# Designing an antibody Fv against Cx9C motif-containing protein 4

The target is mitochondrial Cx9C motif-containing protein 4 from leotiomyceta: MPLKNDIATEQPCHSKACAIQDCLAKNNYSEEKCRSQVDALYDCCNAFYEKNGDDATSVSCPKAHLLRLKMKQRSEERQA

The starting Fv, numbered sequentially along each chain, is: VH: EVQLVESGGGLIQPGGSLRLSCAASGFTLIDYEMSWVRQAPGKGLEWVSVIEEDGSTEYADSVKGRFTISRDNSKNTLYLQMSSLRAEDTAVYYCARIIFHLFDYWGQGTMVTVSS VL: DIQMTQSPFTLSASVGDRVTITCRASQSIYDYLNWYQQKPGKAPKLLIYAASRLQSGVPSRFSGSESGTDFTLTISSLQPEDFATYYCQQTYSNPWTFGQGTKVEIK

Structure prediction before any mutation:
Amino acid sequence: MPLKNDIATEQPCHSKACAIQDCLAKNNYSEEKCRSQVDALYDCCNAFYEKNGDDATSVSCPKAHLLRLKMKQRSEERQA
Amino acid sequence: EVQLVESGGGLIQPGGSLRLSCAASGFTLIDYEMSWVRQAPGKGLEWVSVIEEDGSTEYADSVKGRFTISRDNSKNTLYLQMSSLRAEDTAVYYCARIIFHLFDYWGQGTMVTVSS
Amino acid sequence: DIQMTQSPFTLSASVGDRVTITCRASQSIYDYLNWYQQKPGKAPKLLIYAASRLQSGVPSRFSGSESGTDFTLTISSLQPEDFATYYCQQTYSNPWTFGQGTKVEIK
């Protein structure tokens, strides 16, 4: 599965972060048009922290507590 | 549309204090990492400070203890409080938005001159 | 802090020339490197992100590459609007440091 492979690399979740940057570049930095790529990064980063603990780090991922805030905000947007 | 507008620059004597403002429109400022970057006349870009979405801050060594980055969410405005100003702080100060390691929007800059 | 050593500091070139600007990181930064163009009196403009990826709206004559800790911005055929100062920036670790800049001047 792409998610599992992505968190096991030397740069965890880097491919998901690159996908966001590419999408933003194409869409005049409209994050709304790139929400699926953002959600994919958040899913990858969450799996990274579940496996490695909240004290682990990846340059491509928000800190664990910020990630959870961002994921909660995204969940609330989808419910609204 | 996203806009960042800096203000508050001016001429100040060494040892003085000044607060720069960066008014944001087109987005909610607290949802993004925000940064100050400066450029001395005829010189290169120097990162100054950053504030993350959770309020965490970091500063360049050259300004630690003298500058404070902050924001006022009700005004959608980023601030840089500068104190104990020195001649080497003379620069154009830009605010910039960060999204996924990209400085995607920059303001026009505001000039700070520290001179006797 | 990660030092970004940019060279040359100044480069004189003619329209049509191939221009190469280099930037060396003091440690591994993977591909967390941006290139910016800045014209006098203006804020920097992003050209290249992730070392080699072209920002939307940037002409294809611009390209970026990496080898280890060495990064290169290339302009394949210099145009009049390309006379500017170019900066690299690492975004791997705070503080996100810039190179000192390369001014590309008309010969």

All structures and binding changes here are computed predictions, not measurements.

1. VL Gln55 hydrogen-bonds to target Tyr29. Is Q55N a neutral replacement as far as binding goes? No, it is predicted to be beneficial, and it becomes the running best. Asn55 keeps the bond and also rests against Tyr29, so the shorter side chain probably fits more snugly beside the ring.

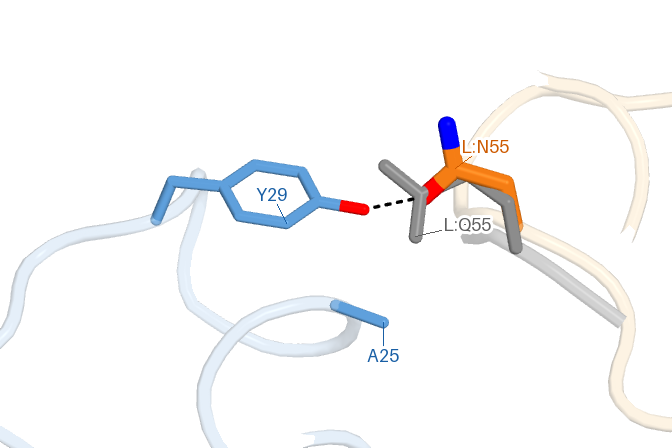
VL Q55N near target Ala25 and Tyr29, with the old side chain gray, the new one orange and target residues blue. Only one of the repeated predictions is pictured each time, with dashes for its possible hydrogen bonds; only those that persist from model to model count as bonds in the text.

2. VL Tyr32 lies against target His14 and Val59 and hydrogen-bonds to Ser60. How does Y32H change binding? It boosts predicted binding and is kept. His32 retains Val59, gives up His14 and Ser60, and hydrogen-bonds to target Gln11. A ring nitrogen may be better placed here than the tyrosine hydroxyl.

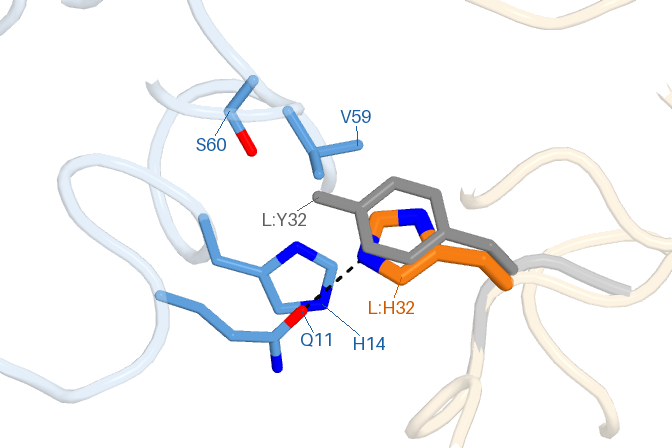
VL Y32H with target Gln11, His14, Val59 and Ser60.

3. VL Asp31 touches target His14 and hydrogen-bonds to it. Would you expect D31S to destabilise the complex? No, predicted stability stays about the same, and Asp31 remains. Serine makes no lasting target contact, which suggests that the bond to His14 contributes little.

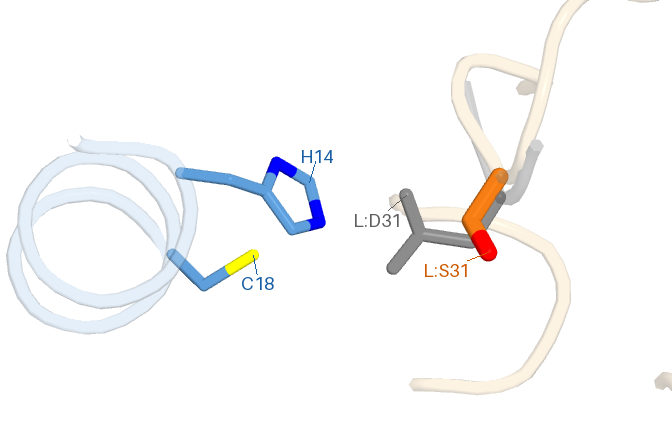
VL D31S with target His14 and Cys18.

4. VL His32 contacts target Gln11 and Val59. How does the H32W variant bind compared with the running best? It is predicted to bind more tightly and is carried forward. Trp32 keeps the Gln11 hydrogen bond while covering target His14, Val59 and Ser60. The indole seems to combine a ring nitrogen donor, like histidine's, with a broader packing surface.

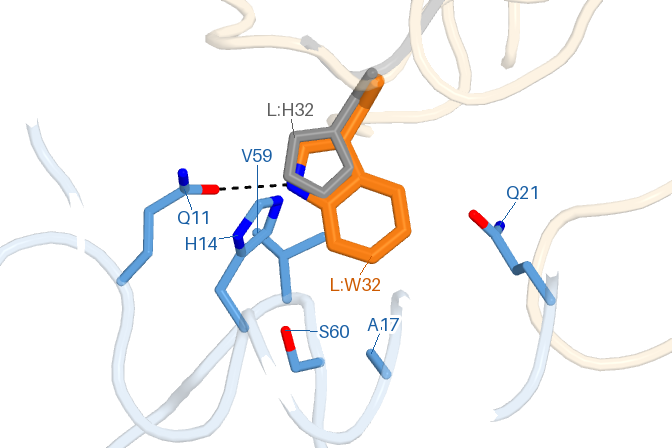
VL H32W with target Gln11, His14, Val59 and Ser60.

5. VL Arg53 forms a salt bridge with target Asp22. Could R53Y give the binder a tighter hold? No, the modelled hold is looser, so Arg53 stays. Tyrosine leaves Asp22 and touches target Met1 instead. A bulky, rigid ring may sit poorly at this polar spot.

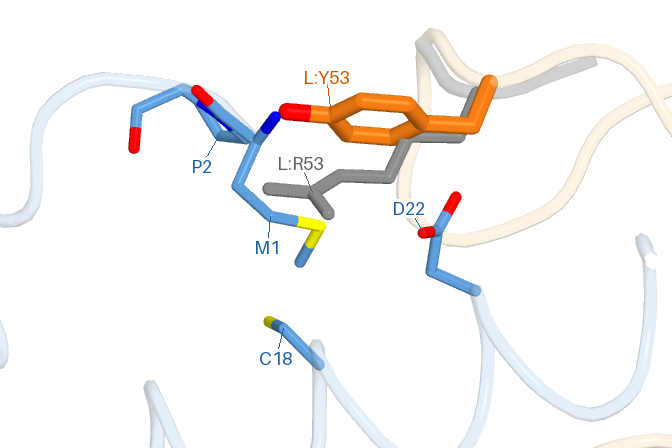
VL R53Y with target Met1, Cys18 and Asp22.

6. VL Tyr49, a framework residue, lies along target Gln21, Asp22 and Ala25 and hydrogen-bonds to Asp22. Is Y49T a neutral change? No, it is predicted to be strongly detrimental and is dropped. Threonine only grazes target Gln21 and Tyr29. Although it has a hydroxyl, it is probably too short to reach Asp22 or cover the helix as the ring does.

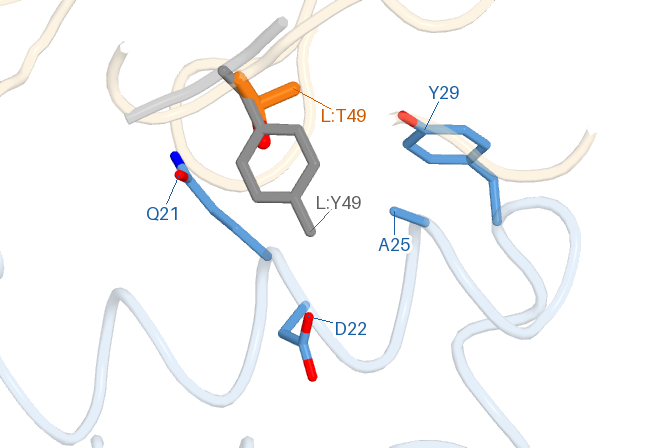
VL Y49T with target Gln21, Asp22, Ala25 and Tyr29.

7. VH Phe100, in CDR-H3, nestles among target Ile20, Val38 and Leu41, while its backbone hydrogen-bonds to Gln21. What does F100W do to binding? It leaves predicted binding about as it is and is not adopted in this round. Tryptophan keeps those contacts, reaches target Leu24 and Tyr42, and hydrogen-bonds to Glu31. However, the salt bridge from VH Glu53 to target Lys70 disappears. The hydrophobic pocket seems to accept either ring, and added contacts need not bring a net gain.

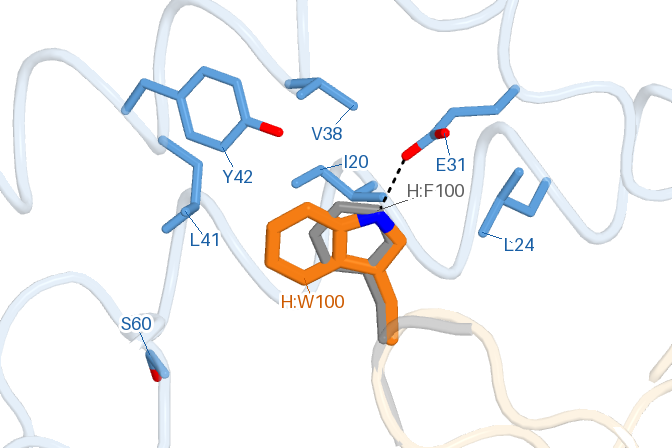
VH F100W with target Ile20, Leu24, Glu31, Val38, Leu41 and Tyr42.

8. VH Leu102 sits against target Gln21 and Tyr29. Would you expect L102I to destabilise the complex? No, computed stability is much the same, and the running best stands. Isoleucine meets the same residues, so the position of the branch appears to matter little.

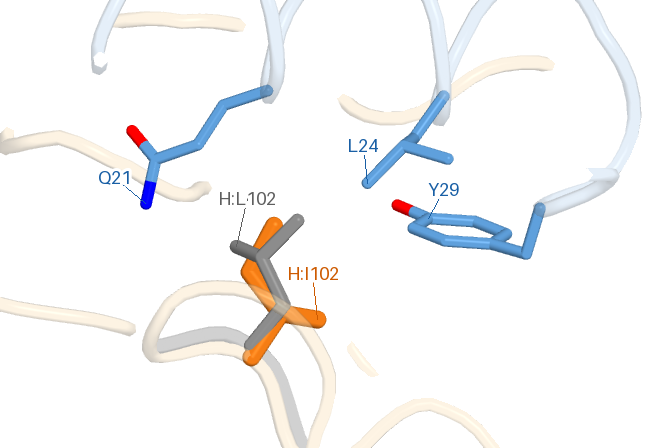
VH L102I with target Gln21, Leu24 and Tyr29.

9. VL Arg53 pairs with target Asp22. How does the R53K variant compare with the running best? It is predicted to bind about equally well, and arginine is retained. Lysine preserves the salt bridge, as might be expected of another long, positive side chain.

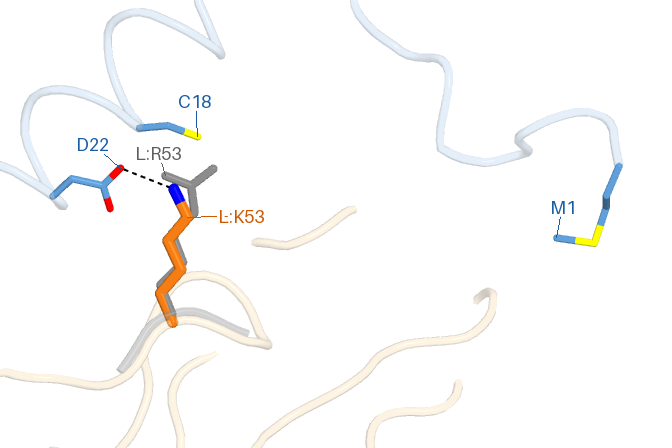
VL R53K with target Met1, Cys18 and Asp22.

10. VH Leu102 contacts target Gln21 and Tyr29. Could L102M tighten the hold? No, the predicted hold stays similar, and leucine remains. Methionine also reaches target Leu24, while VH Ile99 loses touch with target Glu31. Aliphatic side chains of about this size look interchangeable here.

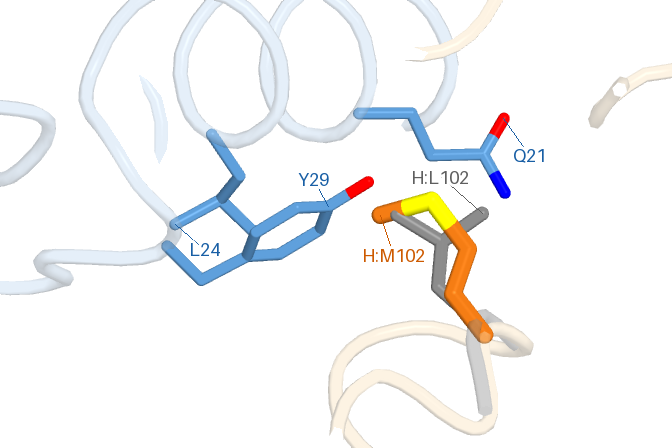
VH L102M with target Gln21, Leu24 and Tyr29.

11. VL Arg53 still supplies the salt bridge to target Asp22. Is R53N neutral for binding? Yes, it is predicted to be about neutral, and the running best is unchanged. Asparagine only brushes Asp22, so the salt bridge appears dispensable. The tyrosine penalty in round 5 therefore more likely reflects the ring than the missing charge.

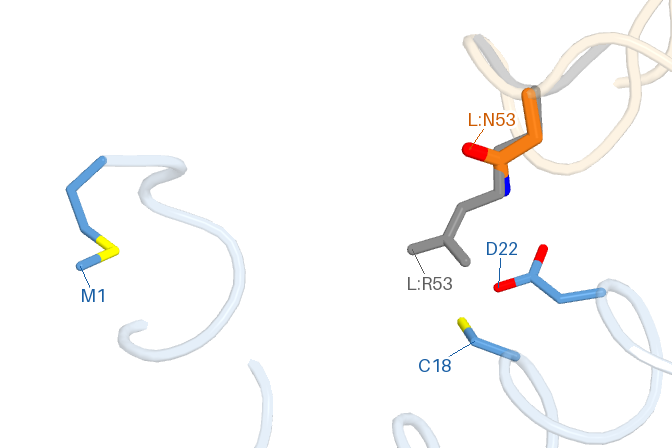
VL R53N with target Met1, Cys18 and Asp22.

12. VH Arg97, at the base of CDR-H3, makes only glancing contact with target Tyr29. How does R97I affect binding? It sharply erodes predicted binding and is discarded. Isoleucine makes no steady target contact, and the binder shifts on the target. Some new contacts form, but the backbone hydrogen bonds from VH Phe100 to target Gln21 and from VH Asp31 to target Lys70 are lost. Arg97 probably supports the loop's shape, a role its own target contact would not reveal.

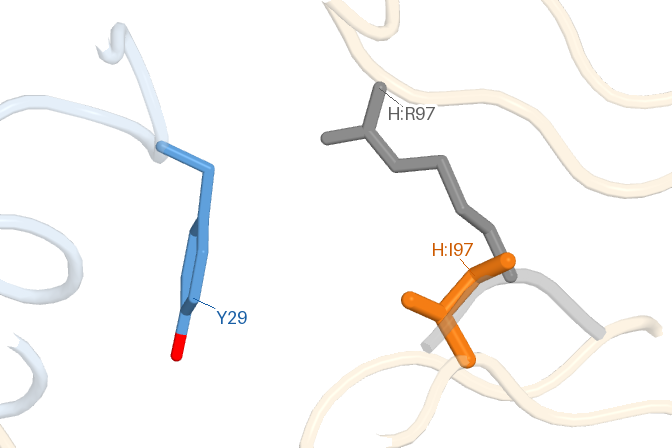
VH R97I with target Tyr29.

13. VL Asn55 rests against target Tyr29 and hydrogen-bonds to it. Would you expect N55L to destabilise the complex? No, modelled stability holds roughly level, and Asn55 stays. Leucine cannot make the bond but lies against target Ala25 and Tyr29, so close packing can apparently stand in for it.

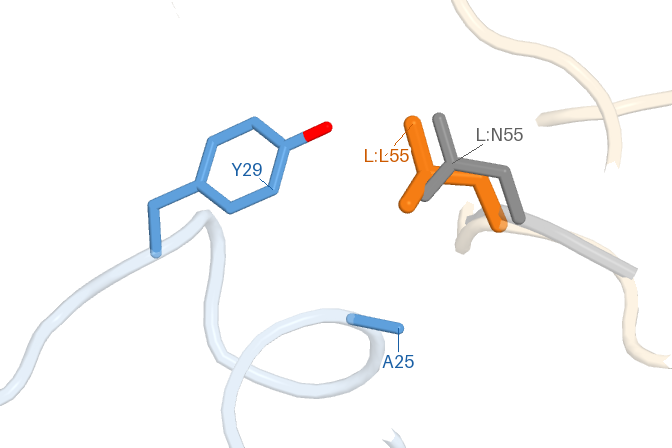
VL N55L with target Ala25 and Tyr29.

14. VL Asn55 has target Tyr29 as its partner. How does the N55D variant bind relative to the running best? Its predicted binding is about the same, so it is not taken up. Aspartate keeps both the bond and the packing. Asn, Leu and Asp all branch at the same carbon and are shorter than Gln, suggesting that shape matters more here than charge.

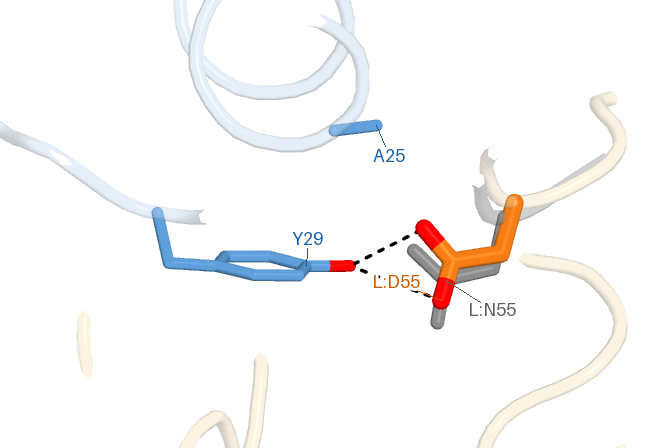
VL N55D with target Ala25 and Tyr29.

15. VH Glu53 touches target Leu66 and forms a salt bridge with Lys70. Could E53R give a tighter hold? No, the computed hold is similar, and glutamate is kept. Arginine still meets Leu66 but puts a positive charge near Lys70, which also loses its bond to the VH Asp31 backbone. The contacts do not explain why this costs so little, though solvent may screen the charges.

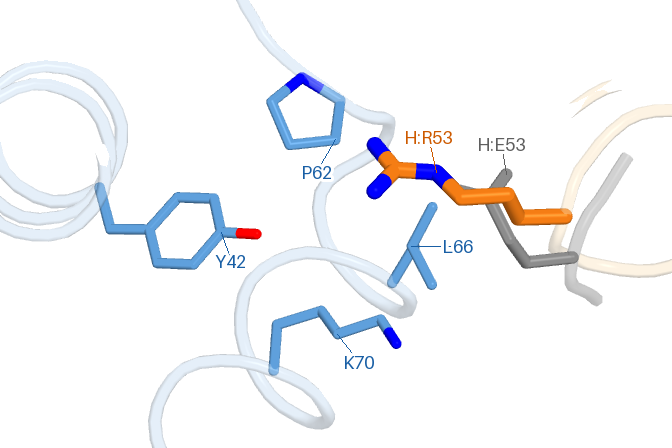
VH E53R with target Tyr42, Pro62, Leu66 and Lys70.

16. VH Tyr32 only skims target Glu31 in the running best. Is Y32H on this chain a neutral replacement? Yes, the prediction is about neutral, and tyrosine stays. Histidine is just as loosely engaged with Glu31, so neither ring seems to contribute much.

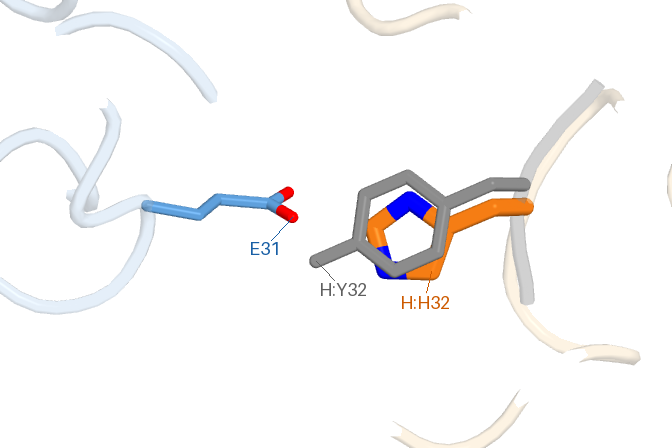
VH Y32H with target Glu31.

17. VH Phe100 occupies the target's hydrophobic pocket, and VH Leu102 meets target Gln21 and Tyr29. VH Tyr105 grazes target Asn28 and Tyr29, and VL Thr91 grazes target Val59. How does VH F100W/L102I/Y105K together with VL T91V change binding? The combination boosts predicted binding and becomes the running best. Trp100 makes the wider pocket contacts and Glu31 bond of round 7, again with loss of the salt bridge to target Lys70. Ile102 keeps leucine's partners, Lys105 has no steady target contact, and Val91 remains marginal. F100W and L102I are each about neutral alone and the other two are untested singly, so no one replacement can take the credit.

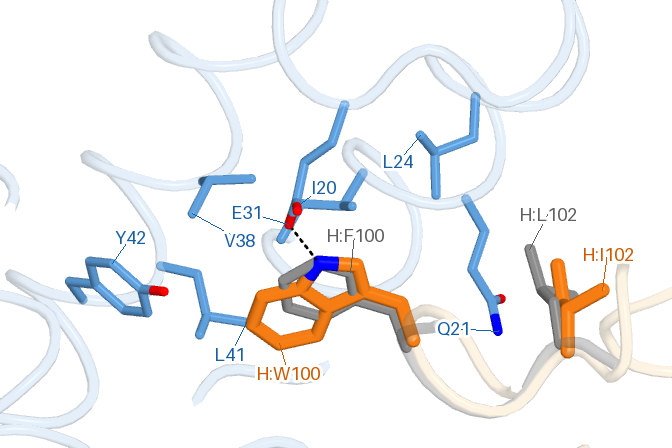
VH F100W/L102I with target Ile20, Gln21, Leu24, Glu31, Val38, Leu41 and Tyr42.

The best design overall carries VH F100W/L102I/Y105K and VL Y32W/Q55N/T91V. It is predicted to bind far better than the start, with a confidently modelled interface.

Its sequence is: VH: EVQLVESGGGLIQPGGSLRLSCAASGFTLIDYEMSWVRQAPGKGLEWVSVIEEDGSTEYADSVKGRFTISRDNSKNTLYLQMSSLRAEDTAVYYCARIIWHIFDKWGQGTMVTVSS VL: DIQMTQSPFTLSASVGDRVTITCRASQSIYDWLNWYQQKPGKAPKLLIYAASRLNSGVPSRFSGSESGTDFTLTISSLQPEDFATYYCQQVYSNPWTFGQGTKVEIK

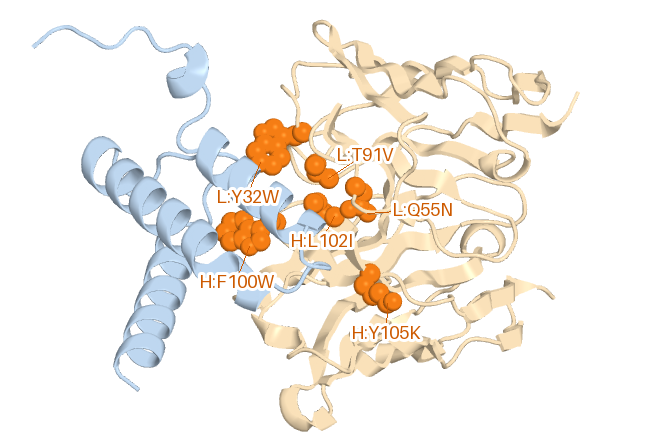
The final complex, with the target pale blue, the binder pale orange and side chains that differ from the start as orange spheres.

For this target, the predictions favor an interface built around aromatic side chains. VL 32 does best as tryptophan, bonding to target Gln11 and covering His14, Val59 and Ser60. VL 49 favors tyrosine along the helix bearing target Gln21, Asp22 and Ala25. At VH 100, either Phe or Trp suits the pocket lined by target Ile20, Val38 and Leu41. Beside target Tyr29, the predictions favor a compact Asn, Asp or Leu at VL 55 and accept Leu, Ile or Met at VH 102. They also favor keeping VH Arg97, despite its slight contact.

The polar contacts from VL 31, VL 53 and VH 53 each appear negotiable, while the VH CDR-H2 contacts with target Lys63 persist but are untested. The replacements to avoid, on these predictions, are a short side chain such as threonine at VL 49, isoleucine at VH 97 and a bulky ring such as tyrosine at VL 53.